# A helical minibinder against a phosphopantetheine adenylyltransferase

A phenylalanine on a surface loop, just past a pair of aspartates and a proline, was the landmark of this site. The target was phosphopantetheine adenylyltransferase from Methanosarcinaceae, an enzyme of coenzyme A biosynthesis, and the binder was an 84-residue helical protein. Every complex described here was a computed model, and every outcome a prediction drawn from those models, with nothing measured.

Target sequence: MIRVVLGGTFESLHAGHSELIREAFKIVKEAGSGVVHIGLTSDEMAASKNHSVSDYDSREKALNEFISELVKEMDLSPDSYSYMITRLDDPFGPAVVENYDYIVVSPETKAGAEKINEIRRNSGLPELNVRVVDFVLAEDTIPISTTRIYNGEIDRKGRLQKREENNPKNK

Starting binder: QEERIVRRSARALEEIMFQPGEEAAYLRALIRALERRVEEFKEAGEEGSIIYKIFRRALEMVRRRLEEYERRHPDEERERRRRQ

Predicted starting complex, target first:
């Protein structure tokens, strides 16, 4: 039985988040059975962001709803998978000590996973297989991010949101 | 040898834990999380393990950072204590 871990804040679930979660469930589907463990940042951890973040219960609810639709789209047998969402109170989470086969990361968070594997190796624990999911690009070929959505630059699917100024000289 | 491994591993944890613009509230949240992990290892009888020693050292590092932050921002610390 395959065990897959990933973590994040998952504010304003956008296409980039969707692809990370999809990869975790794809690993389980390809293995025939497994468990996806999602670490969801506490409100305290999320408070360091430069923008407001929905509370933990709201983010958890959105994530459960997203996963419900995702497993239908992927035609996953109910007996072949399970998942859990647990509170993440620190940035290294359970991956540093718990048993997993895969950790799913973005290119931005790959370095953290490599340091987690350094710590695991030094502690006598098996290293995790690091699965890197490429960024999802917006229409302007820049990665989708929650900050860009909050600033009104793009929507959750990466479509540009037009915010023209009447006087360019005021830039 | 073990002490060297613990030091290197705690530094790797530090690189994961700290990002630019950290605030005292974040450091306090980290301290609480690390104290909980340390206590869990104690309750499990794992105080001799390398992973326990790594978390112990990481906790010391974060506590030191908070003390340094509070020295640089004494007005913030007085205001926080007044509210408690």
């Amino acid at each position: 039985m395959i065990r897959v871990v990933l973590g994040g804040t998952f504010e304003s679930l956008h296409a980039g988040h969707s692809e990370l979660i999809r990869e975790a469930f794809k690993i389980v589907k390809e293995a025939g059975s497994g468990v996806v463990h999602i670490g969801l940042t506490s409100d305290e951890m999320a408070a360091s962001k430069n923008h407001s973040v929905s509370d933990y219960d709201s983010r958890e609810k959105a994530l459960n709803e997203f996963i419900s639709e995702l497993v239908k789209e992927m035609d996953l047998s109910p007996d072949s998978y399970s998942y859990m969402i647990t509170r993440l109170d620190d940035p290294f989470g359970p991956a540093v000590v718990e048993n997993y086969d895969y950790i799913v990361v973005s290119p931005e968070t790959k370095a953290g996973a490599e340091k987690i594997n350094e710590i695991r190796r030094n502690s006598g624990l098996p290293e995790l297989n690091v699965r890197v999911v490429d960024f999802v690009l917006a229409e302007d070929t820049i990665p989708i991010s929650t900050t860009r959505i909050y600033n009104g630059e793009i929507d959750r699917k990466g479509r540009l949101q037009k915010r023209e100024e009447n006087n360019p000289k005021n830039k | 040898q073990e002490e060297r491994i613990v030091r290197r591993s705690a530094r790797a944890l530090e690189e994961i834990m700290f990002q630019p613009g950290e605030e005292a509230a974040y450091l306090r949240a980290l301290i609480r999380a690390l104290e909980r992990r340390v206590e869990e290892f104690k309750e499990a009888g794992e105080e001799g393990s390398i992973i326990y020693k790594i978390f112990r050292r990481a906790l010391e590092m974060v506590r030191r950072r908070l003390e340094e932050y509070e020295r640089r921002h004494p007005d913030e610390e007085r205001e926080r204590r007044r509210r408690q």

That phenylalanine, the target's F92, was surrounded by L13, I16 and M17 from the binder's first helix, L34 and R37 from its second, and F55 from its third. The first helix also ran along the target helix carrying K115, I119 and N122. All substitutions were in the binder, and each variant was built on and compared with the current lead, initially the starting design.

## F55S

The binder's F55 rested against the target's F92, V96 and V97. With serine there, the variant was expected to be a weaker binder and was dropped. S55 made no consistent contact, and binder I16 and M17 also lost touch with F92. A small polar side chain probably left this hydrophobic patch poorly covered.

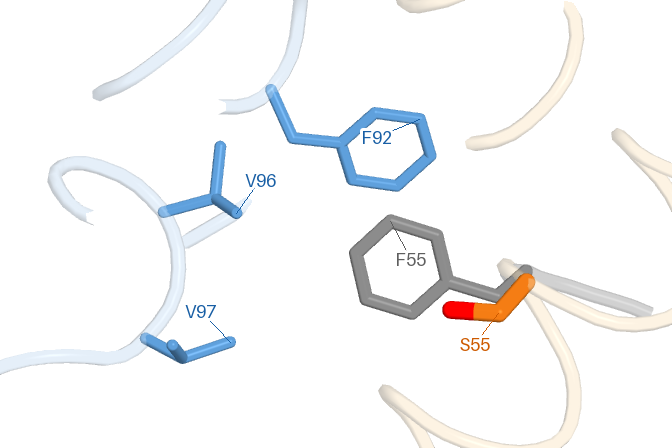
F55S beside target F92, V96 and V97, with the old side chain gray, the new one orange and target residues blue, as in all the close-ups. In every panel, a dashed line is a polar contact in that particular model; only those that persist from model to model count as bonds in the text.

## P20W

P20, at the end of the binder's first helix, had no lasting contact with the target. Tryptophan raised the predicted affinity sharply, and this variant became the current lead. W20 lay against the target's T41, M45, K49 and P91 and hydrogen-bonded to the M45 backbone. Binder Y26 also reached M45, while L34 left F92. The indole probably suited this spot because it combines a broad nonpolar face with an NH donor.

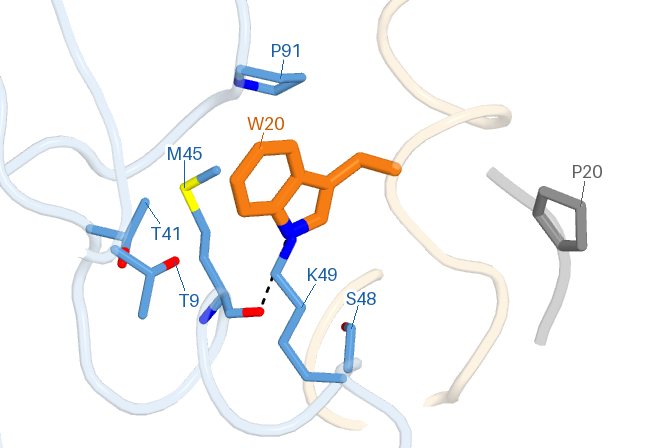
P20W among target T9, T41, M45, S48, K49 and P91, with the old binder superimposed on the new pose.

## A33E

The binder's A33, in the second helix, sat against the target's D89. Glutamate was predicted to be deleterious and was not kept. E33 touched both D89 and D90, putting negative charge beside the acidic pair, and binder R36 lost its salt bridge to D89. Repulsion was the likely cause.

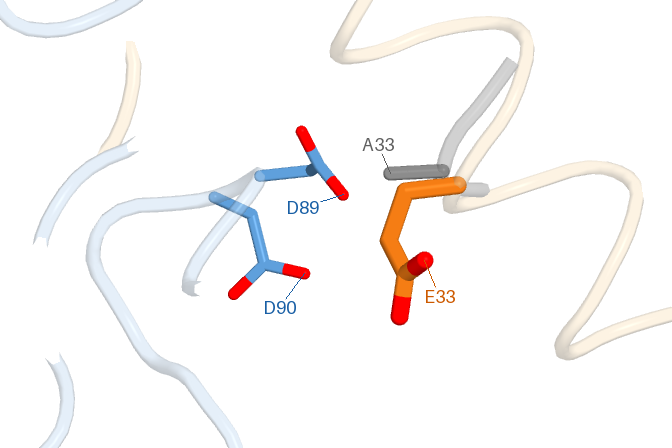
A33E next to target D89 and D90.

## S9N and I50F

The binder's S9 hydrogen-bonded to target N122, and its I50 only grazed N122 and S123. Substituting both put the variant far behind in the prediction. N9 kept the hydrogen bond and F50 settled against N122 and S123, but binder A12 lost target I119 and W20 lost its bond to the M45 backbone. The larger side chains may have disturbed the seating of the first helix, though neither could be blamed individually.

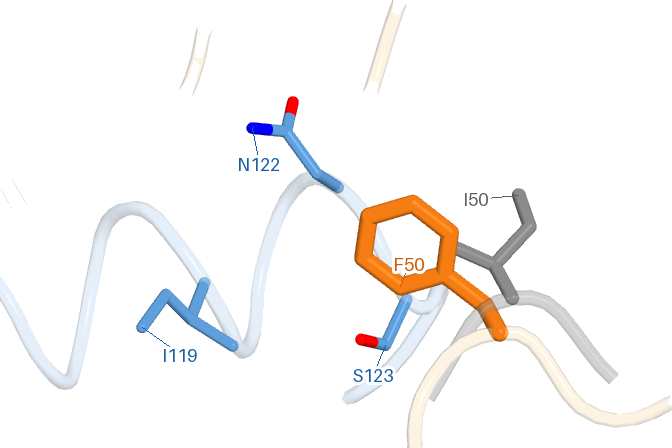
I50F near target I119, N122 and S123.

## R8K and E15R

In the first helix, R8 just brushed the target's E118, while E15 formed a salt bridge with the target's K115. Predicted affinity fell with this pair of substitutions, and the lead stood. K8 gained a salt bridge to E118, but R15 had no stable partner. Placing a positive charge by K115 plausibly cost more than the new bridge returned, although the two were not tested apart.

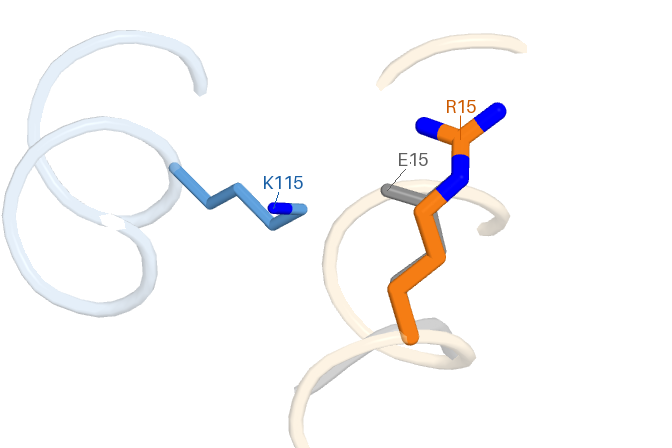
E15R beside target K115.

## A12L and L30M

The binder's A12 touched target K115 and I119, and its L30 touched target D90. The double variant was expected to be a stronger binder and became the current lead, with W20 retained. L12 extended to E118 as well, while M30 stayed on D90. Binder R8 gained a salt bridge to E118 and S9 reached I119, whereas Y26 left target M45 and F55 left F92. Leucine may have filled the space between the helices better, but methionine could have contributed too.

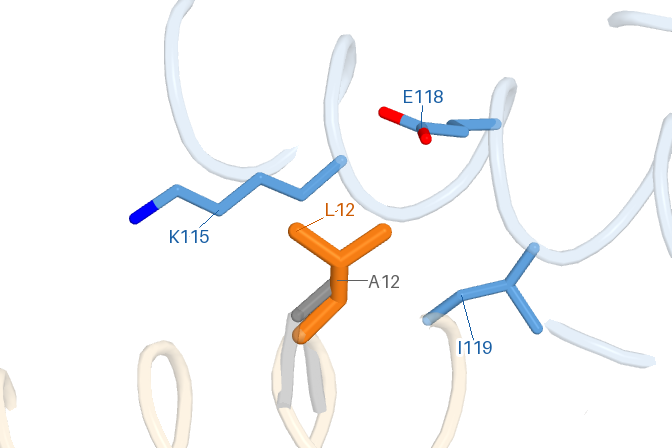
A12L against target K115, E118 and I119.

## A33E and I51L

Here A33, still against the target's D89, was substituted together with I51, which touched the target's V97 from the third helix. The variant came out behind in the prediction. L51 added target S123, but E33 again crowded D89 and D90, and the bridge from binder R36 broke. W20 also exchanged its hydrogen bonds to target M45 and S48 for one from its own backbone to S48. Given its earlier showing alone, the glutamate was the likelier culprit.

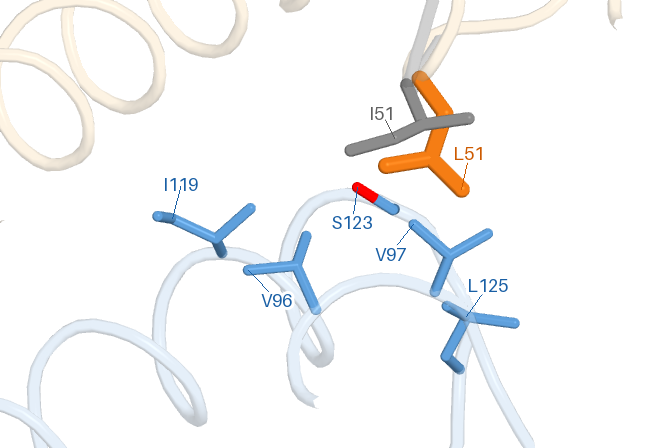
I51L among target V96, V97, I119, S123 and L125.

## I51L

The binder's I51, resting on target V97, was next changed by itself. The substitution was predicted to be neutral and was not carried forward. L51 touched V97 and S123, binder F55 regained F92, and W20 lost its hydrogen bond to target S48. Either branched hydrophobic residue seemed to serve, which pointed further to E33 in the previous variant.

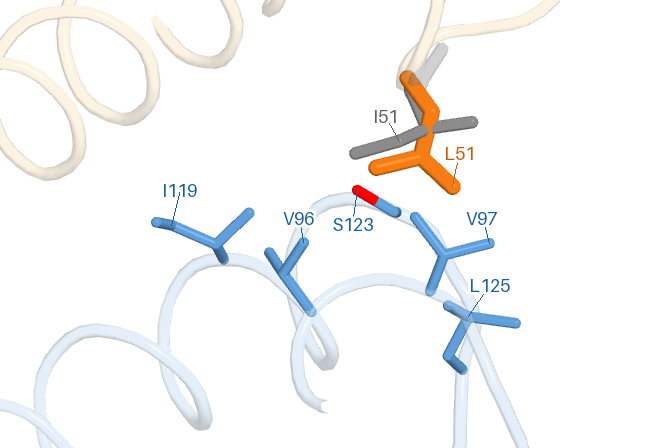
I51L as a single substitution, with target V96, V97, I119, S123 and L125.

## A33E and I50F

In the current lead, the binder's A33 lay against target D89 and its I50 against target S123. Changing both lowered the predicted affinity. F50 kept the S123 contact, while E33 once more sat by both aspartates and binder R36 lost its bridge. Repulsion could account for the result, leaving the effect of F50 unresolved.

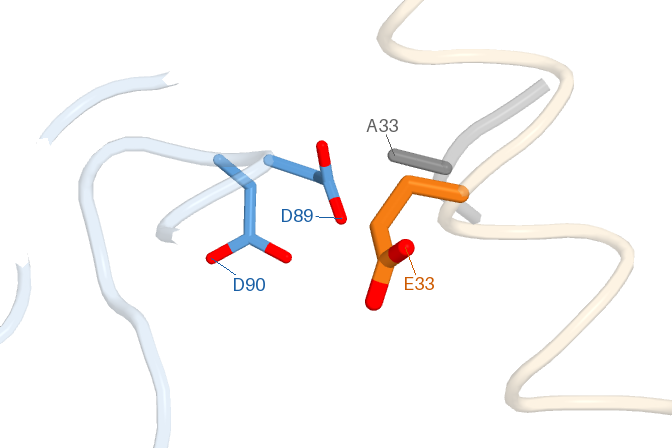
A33E with target D89 and D90.

## G21D and E47T

The binder's G21 and E47 were loop residues with no persistent target contact. The variant came out about level in the prediction, so the lead stayed. Neither D21 nor T47 engaged the target, and the return of binder F55 to F92 brought no evident gain.

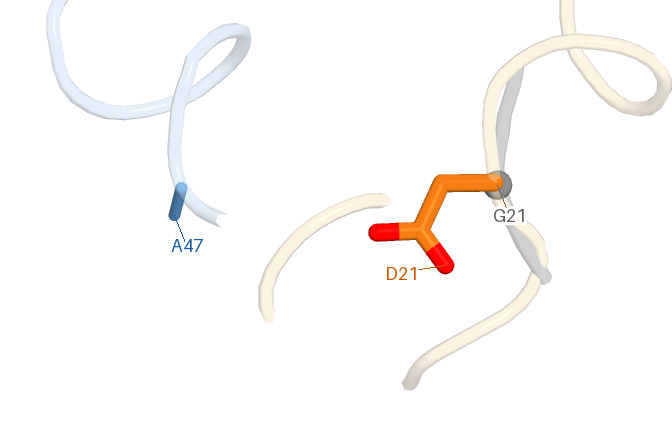
G21D near target A47.

## R37E

The binder's R37 formed a salt bridge with target D90, lay against F92 and hydrogen-bonded to the G93 backbone. Reversing its charge was predicted to be deleterious. E37 lost all of these and placed a like charge near D90. Binder L34 and F55 moved onto F92 and A33 reached D90, but F55 lost V96. Arginine probably fitted because its long stem could cover the ring while its tip served both the acid and the backbone.

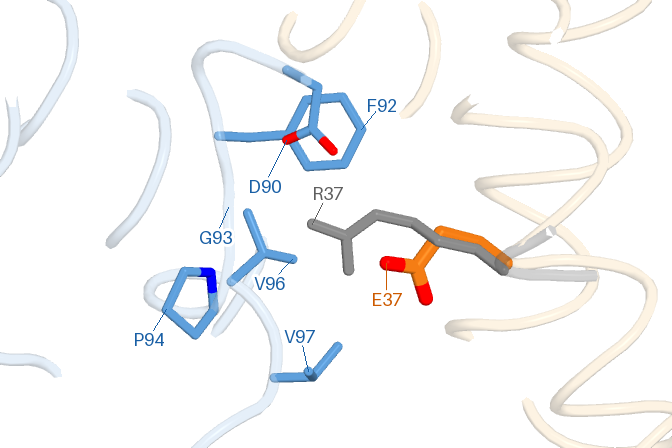
R37E beside target D90, F92, G93, P94, V96 and V97.

## R80Y

R80, in the binder's fourth helix, did not engage the target. Tyrosine left predicted affinity essentially unchanged and was not adopted. Y80 made no contact either, as suited a position remote from the interface.

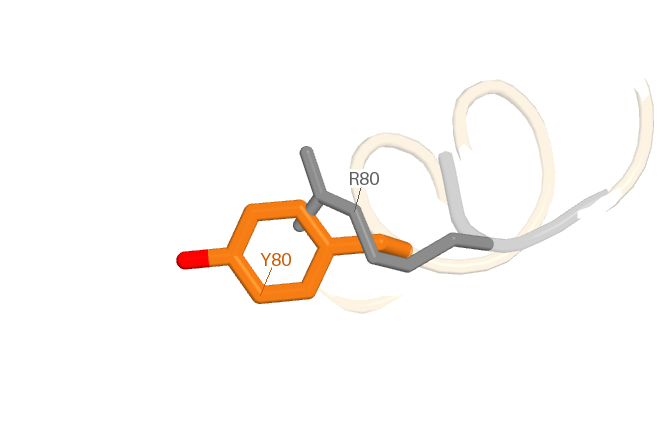
R80Y, with no target residue near enough to be drawn.

## I5N and R32H

The binder's I5 touched target N122, and its R32 formed a salt bridge with target E44. Together the substitutions were predicted to be neutral, and neither was kept. N5 still touched N122, whereas H32 lost E44 and W20 lost its hydrogen bond to target S48. Those polar links apparently mattered little, unless the asparagine offset their loss.

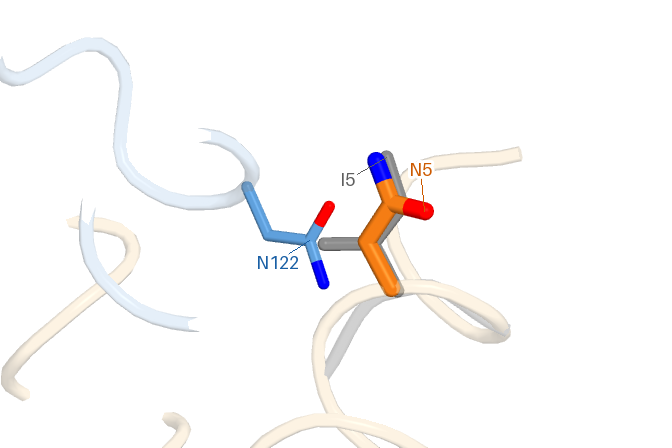
I5N against target N122.

## E23K and R37I

The binder's E23 sat in a loop without a regular partner, while R37 held the target's D90, F92 and G93. This variant was expected to be a much weaker binder. K23 only skimmed target A47, I37 made no lasting contact, and W20 lost its hydrogen bonds to target M45 and S48. Losing the arginine probably hurt, as it had with R37E, but K23 may have added to the damage.

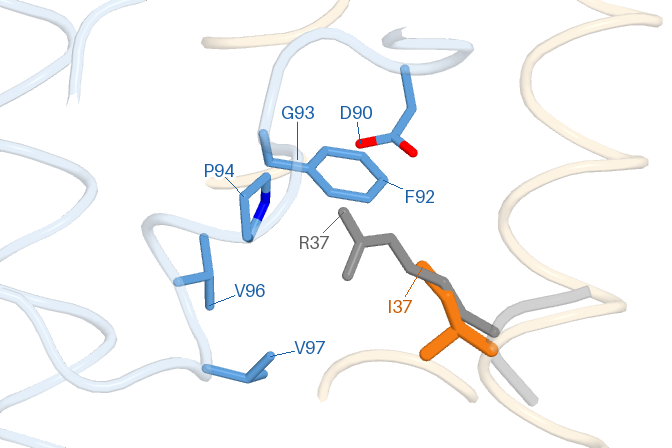
R37I beside target D90, F92, G93, P94, V96 and V97.

## S9Y and W20F

The binder's S9 touched target I119 and hydrogen-bonded to N122. Its W20 lay among target T41, M45, K49 and P91, with hydrogen bonds to M45 and S48. Predicted affinity fell steeply when both were replaced. The pose shifted, leaving F20 touching only S48. Y9 contacted I119 and hydrogen-bonded to E118, but binder L12 and L13 both lost I119. Bulk at position 9 and the missing indole were both plausible causes, and this variant could not separate them.

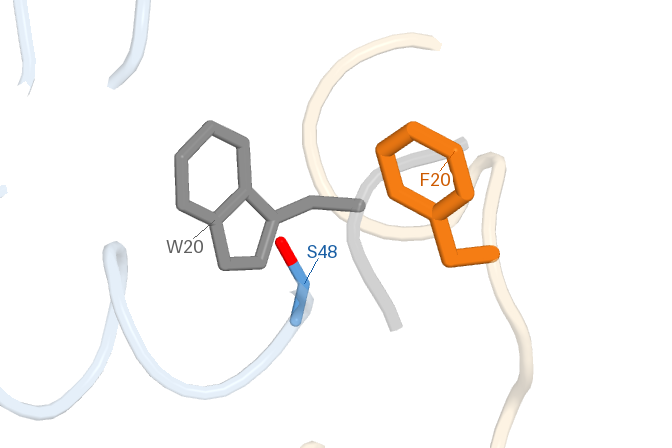
W20F by target S48, with the old binder superimposed on the new pose.

## I5K

The binder's I5 leaned on target N122 at the edge of the site. With lysine, the variant came out neither ahead nor behind in the prediction, and the lead was unchanged. K5 kept the contact, suggesting that this position did not need a hydrophobic residue.

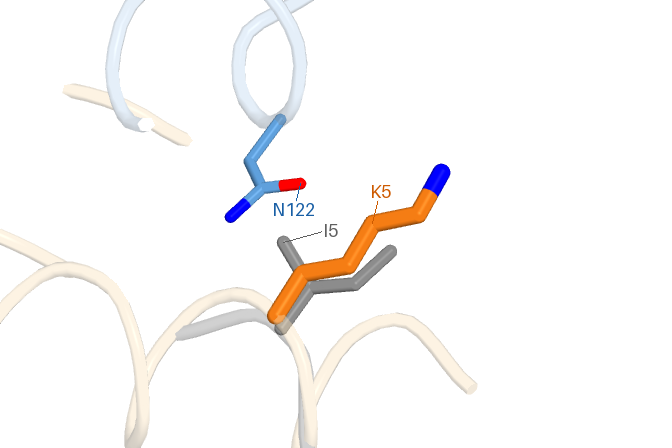
I5K against target N122.

## V62Q

V62, in the binder's third helix, had no sustained contact with the target. Glutamine was predicted to be neutral and was not retained. Q62 stayed off the interface, and binder F55 again touched F92 without apparent benefit.

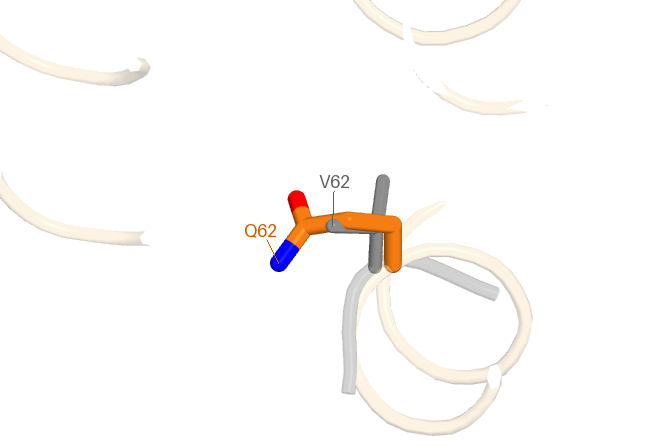
V62Q, with no target residue close enough to show.

## The best design

The best design carried P20W, A12L and L30M. It came out far ahead of the starting design in the prediction, with a confidently modelled interface.

Final binder: QEERIVRRSARLLEEIMFQWGEEAAYLRAMIRALERRVEEFKEAGEEGSIIYKIFRRALEMVRRRLEEYERRHPDEERERRRRQ

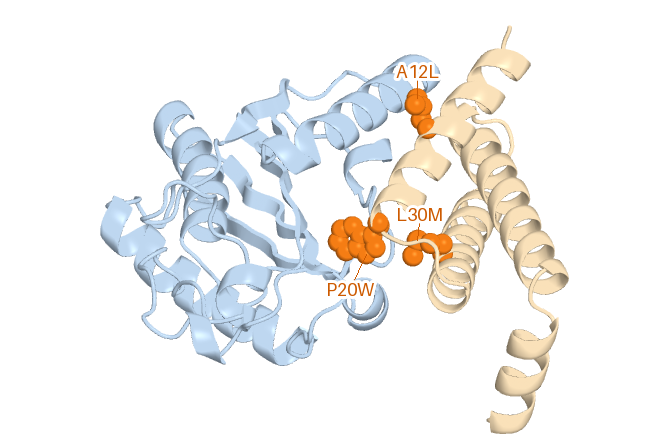
The whole final complex, with the target pale blue, the binder pale orange and the side chains that differ from the start as orange spheres.

## What this target wants from a binder

The predictions favored tryptophan at binder position 20, against the target's T41, M45, K49 and P91, and a large hydrophobic residue such as F55 over the target's V96 and V97. Binder L13, I16 and M17 covered F92 in the models, although they were never varied. Along the target's K115 to N122 helix, the favored arrangement was a small S9, a leucine at 12 and an acidic E15 facing K115, each judged only in paired substitutions, with L12 arriving alongside M30.

At the target's D89 and D90, the predictions favored arginine at binder position 37, with a small, uncharged A33 and R36 bridging to D89. Binder positions 5 and 51 tolerated the alternatives tried, and changes away from the interface offered no predicted gain. The things to avoid were acidic residues beside the aspartate pair, a small polar residue at 55 and, less certainly, extra bulk at 9 or a positive charge facing the target's K115.